# Nanobody mutations at the interface with Tolumonas YceD

The target is the large ribosomal RNA subunit accumulation protein YceD from Tolumonas, possibly one domain of it. The site spans strand residues Y90, E107 and L108, helical residues R33 and D125–L129, and the loop around I133.

Target sequence: MQKVKLPIKIDPVRCAAKRLDYQGIVEAKHMPRLAESSKRIVGDIEATLSLFTDAQGLVVLQGTAEVTLIVECQRCSGEFEYHCKAAFSYTPLLKNTIEDELPESYELVELDENGEFDLNELLEDELILSMPIVAMHPEDECPMAGAQMTWGEINPADERPNPFAVLTSLKRK

Starting nanobody (VHH): QVQLQESGGGLVQAGGSLRLSCAASGNRALLRYMGWYRQAPGKEREFVAAIKKDGEIEYADSVKGRFTISRDNAKNTVYLQMNSLKPEDTAVYYCASLGGIYWGQGTQVTVSS

Structure prediction before any mutation:
Amino acid sequence: MQKVKLPIKIDPVRCAAKRLDYQGIVEAKHMPRLAESSKRIVGDIEATLSLFTDAQGLVVLQGTAEVTLIVECQRCSGEFEYHCKAAFSYTPLLKNTIEDELPESYELVELDENGEFDLNELLEDELILSMPIVAMHPEDECPMAGAQMTWGEINPADERPNPFAVLTSLKRK
Amino acid sequence: QVQLQESGGGLVQAGGSLRLSCAASGNRALLRYMGWYRQAPGKEREFVAAIKKDGEIEYADSVKGRFTISRDNAKNTVYLQMNSLKPEDTAVYYCASLGGIYWGQGTQVTVSS
């Protein structure tokens, strides 16, 4: 199943006038900040984007982004897949935009001198925002969570990333 | 575009407290994920604390229980309350957005013994 590559630059005013919808991918190579925020990106970013004018006359770009990342668990140092998903609604910052009057549901995107924004940068911002600040396995999937006796009394020596210290801590119930 | 301005740093004795402020302005989408990092002389910049608009908060282990991050969404301001300060907390503290993509100029915190 082949997916269409999304454009890098979008003129949201023109696209909203045409009520364009996009569904496709952004290649992982265009997401350097997301890559630096994880161990690596698995595959490509899948995204949808709809551009339209809402009932109040605002230009809206609304969509979703998702990607699978490999991240490092901060509890056990093991790698795991994290499925990032983001949904967003933006309105472009135009000369007549009054920020304090915008609906809270809309975020702002700034346009360059050609009236365009960088879709890769916007999607990357949304995906970074959707990541946990500190990545950890779900408790029931983490080797360091052990059997059932996880953290009532933690021996500092056994907390070091050391196989025998970790195993000693996990095996004591 | 985002502008971040830290304030509240200074010299304090060990065991004391300081409250840092980060006044933020610019594109509100970029202010939904804010945090504090610090850099001691000769060391790499390290994570201290972060807060998202949805209320998710995390701390570095070295500051848990002593530091508290908070935000005032009406003022677009993020705070770092630093209690029980230690000499090893001495550093330039940087406000950041989106996990370190945008940075302020930093404010010096010096903790004397």

Numbering is sequential along each chain, not by an antibody scheme. Mutations always refer to the binder, and the residues they contact belong to the target. All structures and mutational effects are inferred from computation, not measured.

## CDR3 and neighbouring CDR1

Step 1 combines L30N in CDR1 with L98D in CDR3. L30 grazes target D125, and L98 rests against it. Relative to the starting design, the variant probably binds far worse. It has no reliable pose, perhaps because D98 brings a negative charge close to another.

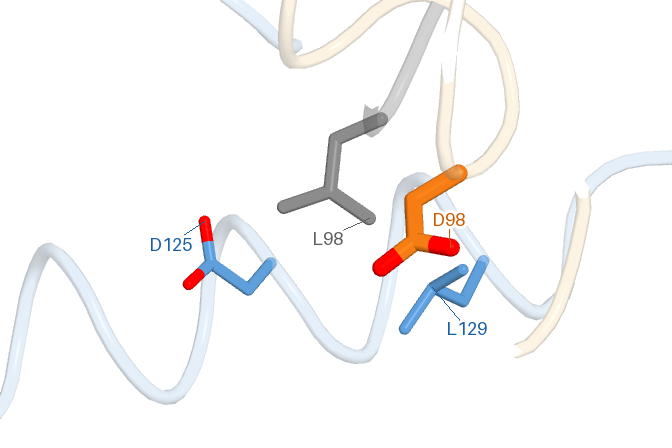
L98D near target D125 and L129, with the old side chain gray, the new one orange and target residues blue. Only one of the repeated predictions is pictured each time, with dashes for its possible hydrogen bonds; the text counts only contacts that most of the models share.

Step 2 introduces G99E and I101Y. G99 has no stable contact, while I101 lies against target R33. The predicted effect is an improvement, and this becomes the working design. Binder E99 hydrogen-bonds to target S37 and meets I128, while Y101 stays on R33. Filling the space beside the glycine may help, though neither mutation is isolated.

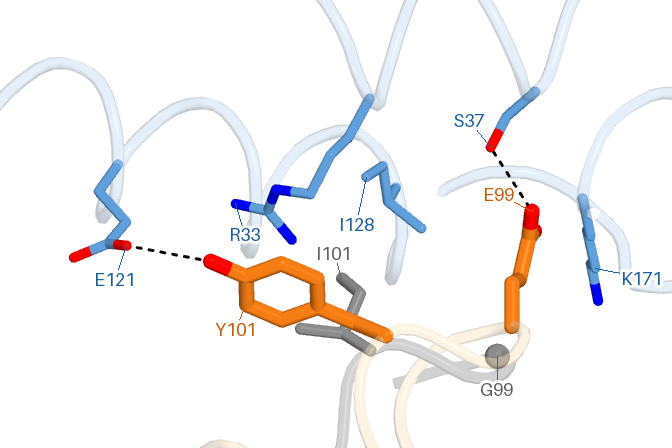
G99E and I101Y with target R33, S37 and I128.

Step 3 pairs R32H with I57V in CDR2. R32 hydrogen-bonds to target Y90, lies against L129 and forms salt bridges with E107 and E126; I57 only brushes I133. Binding is presumably reduced. The pose changes, and neither new residue holds a contact. Histidine likely lacks the reach and charge to span the glutamates.

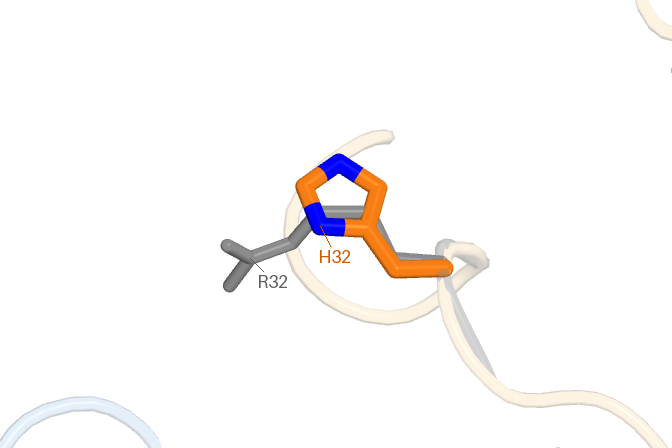
R32H, with the old binder laid onto the new pose and no target residue close enough to draw.

Step 4 applies E99R and Y101L, replacing the residues that meet target S37, I128 and R33. The predicted interaction is much weaker than the working design's. R99 reaches target M131 and P132, while L101 hardly meets R33. The binder shifts, and lost CDR1 hydrogen bonds to the P103 and L108 backbone may explain the cost.

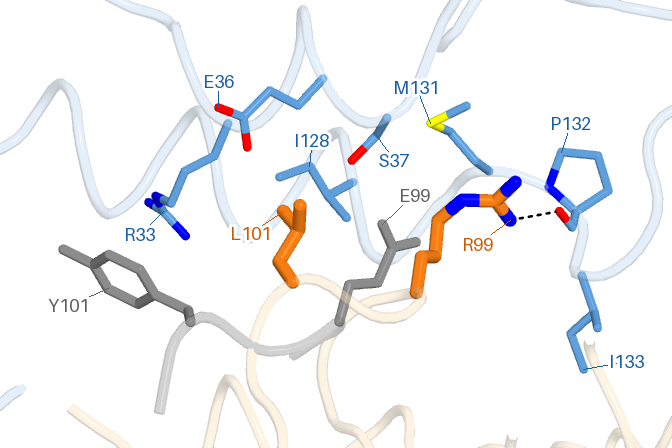
E99R and Y101L with target R33, S37, I128, M131 and P132.

Step 5 makes R32F and Y101A, altering the arginine between target E107 and E126 and the ring on R33. The variant probably binds far worse. No dependable pose emerges, plausibly because phenylalanine cannot form salt bridges and alanine offers little surface.

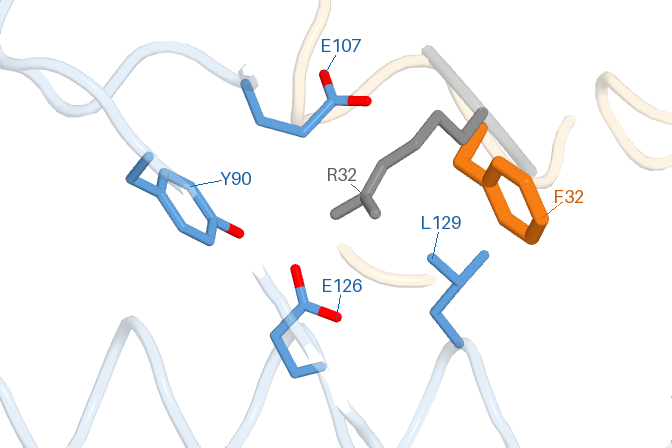
R32F laid onto the earlier pose, with target Y90, E107, E126 and L129.

## Contacts along the E107–L108 strand and beyond

Step 6 combines A29S and E99L. A29 sits against target Y90 and E107, and binder E99 against S37 and I128. The computed effect is an improvement, and both mutations are carried forward. In a shifted pose, S29 hydrogen-bonds to E107 and the L108 backbone, L99 rests on D125 and L129, and binder N27 gains a hydrogen bond to E110. A small hydroxyl seems suited to this polar strand, although leucine may share the credit.

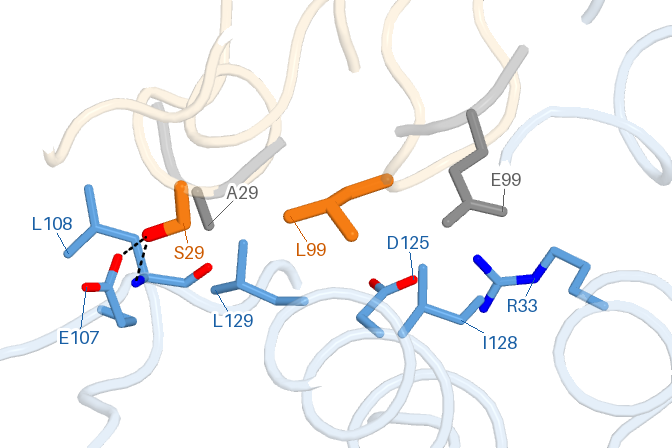
A29S and E99L with target E107, L108, D125 and L129, the old binder laid onto the new pose.

Step 7 introduces R28W and K52H. R28 hydrogen-bonds to the backbone of target P103 and Y106, and K52 to that of L129 and M131. Binding is presumably much reduced. The binder has no convincing placement, suggesting that rings substitute poorly for long, flexible donors to backbone carbonyls.

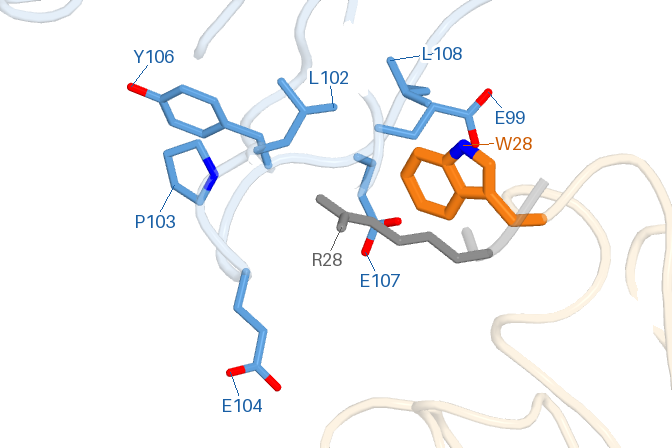
R28W with target P103, Y106 and L108.

Step 8 pairs I57M with L99R. I57 skims target I133, and L99 lies on D125 and L129. The modelled interaction is much weaker than the working design's. M57 finds no lasting partner, R99 moves onto I128, and binder N27 loses E110. As in step 4, arginine at 99 accompanies a shifted pose and may fit poorly.

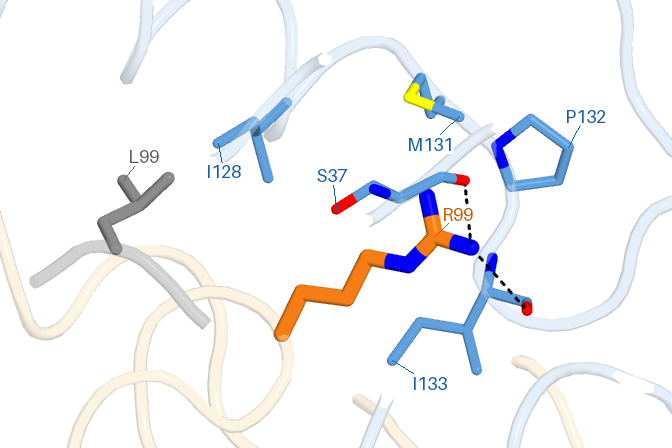
L99R with target S37, I128 and M131, the old binder laid onto the new pose.

Step 9 applies N27K and S29H. Both original residues hydrogen-bond to the target L108 backbone, with N27 also bonding to E110 and S29 to E107. The variant probably binds far worse. K27 merely leans on E110, H29 makes only glancing contacts, and binder R28 loses its bonds to P103 and Y106. Larger side chains apparently displace the loop, even when their charge suits the acidic surface.

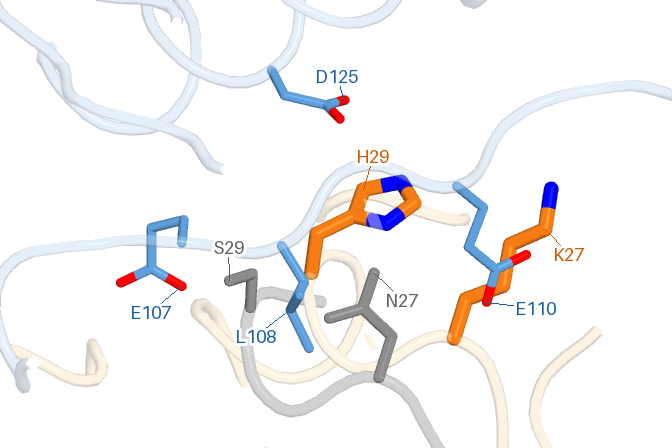
N27K and S29H with target E107, L108, E110 and D125.

Step 10 makes R28Q and L98I. R28 holds the target P103 and Y106 backbone, while L98 now lies against F164. The predicted effect is a reduction. I98 meets L167, Q28 keeps no steady contact, and binder N27 loses its hydrogen bonds. Glutamine, shorter and uncharged, probably cannot anchor the loop.

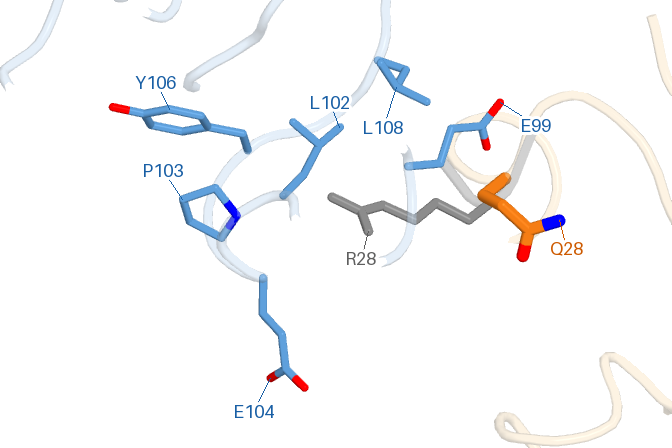
R28Q with target P103, Y106 and L108.

## The loops facing R33, L108 and I133

Step 11 combines Y101E and Y102Q. Y101 hydrogen-bonds to target R33 and touches V166 and L167; Y102 has no stable contact. Binding is presumably enhanced, making this the working design. E101 forms a salt bridge with R33 and meets L170, whereas Q102 remains unengaged. Charge pairing is the likely explanation, though Q102 could contribute indirectly.

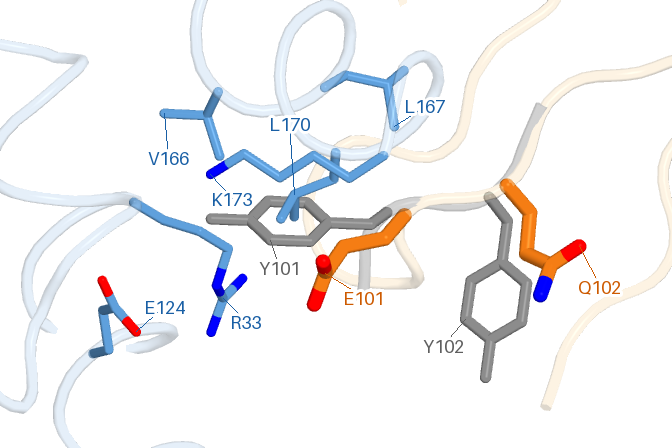
Y101E and Y102Q with target R33, V166, L167 and L170.

Step 12 introduces S29P and L30A. S29 bonds to target E107 and L108, while L30 brushes E110 and D125. The computed interaction is much weaker than the working design's. P29 rests on Y90 and L108, A30 holds no contact, and binder N27 loses its hydrogen bonds. Proline has neither a hydroxyl nor a backbone NH, which likely disrupts pairing with the strand.

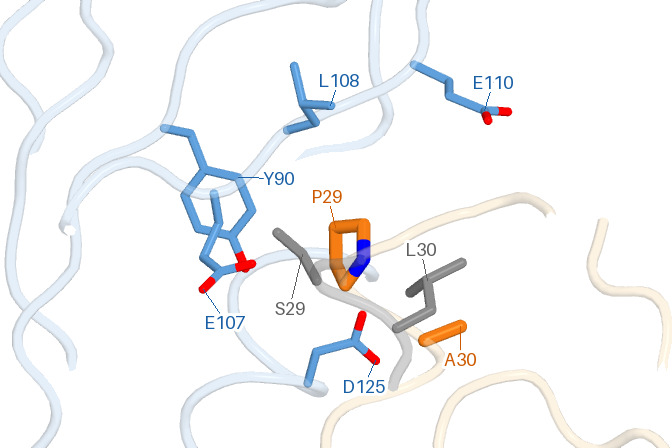
S29P and L30A with target Y90, E107, L108 and E110.

Step 13 pairs R28I with Y33I. R28 bonds to the backbone of target E99, P103 and Y106, and binder Y33 covers I128, L129 and I133. The variant probably binds far worse. I28 disengages, while I33 retains L129 and meets F164. Losing both the arginine's hydrogen bonds and the ring's broad coverage could account for this.

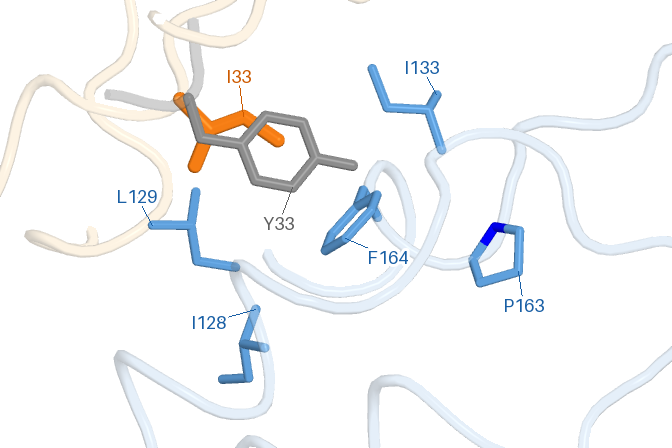
Y33I with target I128, L129, I133 and F164.

Step 14 applies D54E and E56D in CDR2. D54 has no lasting partner, whereas E56 lies along target P132 and I133 and hydrogen-bonds to the I133 backbone. The expected effect is a reduction. E54 remains free and D56 scarcely reaches I133, suggesting that length matters at 56 even with charge preserved.

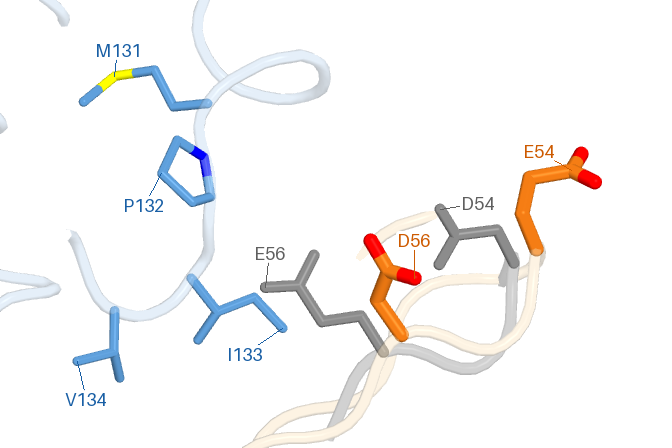
D54E and E56D with target P132, I133 and V134.

Step 15 makes L99E and E101V. L99 rests on target D125, and E101 pairs with R33. Binding is presumably much reduced. V101 touches R33 and K171 without a salt bridge, and the backbone of binder E99 bonds to R33. Since glutamate at 99 accompanied a gain in step 2, the lost charge pair is a plausible cause, though E99 may also be inferior to leucine.

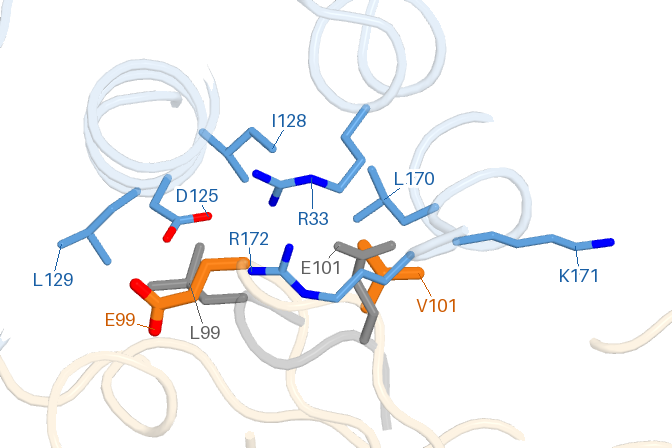
L99E and E101V with target R33, D125, L170 and K171.

## What the target wants from a binder

The best design comes from step 11 and carries A29S, G99L, I101E and Y102Q. It is predicted to bind far better than the starting nanobody, with a confidently modelled interface.

Best sequence: QVQLQESGGGLVQAGGSLRLSCAASGNRSLLRYMGWYRQAPGKEREFVAAIKKDGEIEYADSVKGRFTISRDNAKNTVYLQMNSLKPEDTAVYYCASLLGEQWGQGTQVTVSS

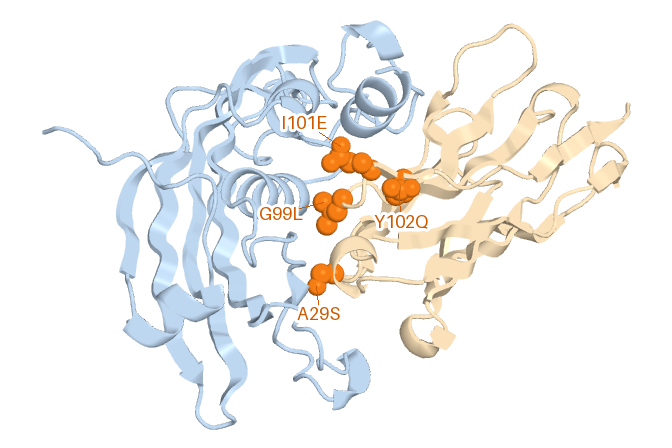
The final complex, with the target pale blue, the binder pale orange and side chains that differ from the start as orange spheres.

Because mutations came in pairs, individual preferences remain inferences. In CDR1, the predictions favor small hydrogen-bonding residues, N27 and S29, along the target's E107–E110 stretch. They favor arginine at 28 for the backbone around P103 and Y106, arginine at 32 for E107 and E126, and tyrosine at 33 over I128, L129 and I133.

In CDR2, the favored K52 and E56 are long enough to reach the target's L129–I133 backbone. In CDR3, the predictions favor leucine at 99 beside D125 and glutamate at 101 opposite R33. They disfavor replacing either CDR1 arginine, bulk or proline at 29, a shorter acid at 56, aspartate at 98 and arginine at 99.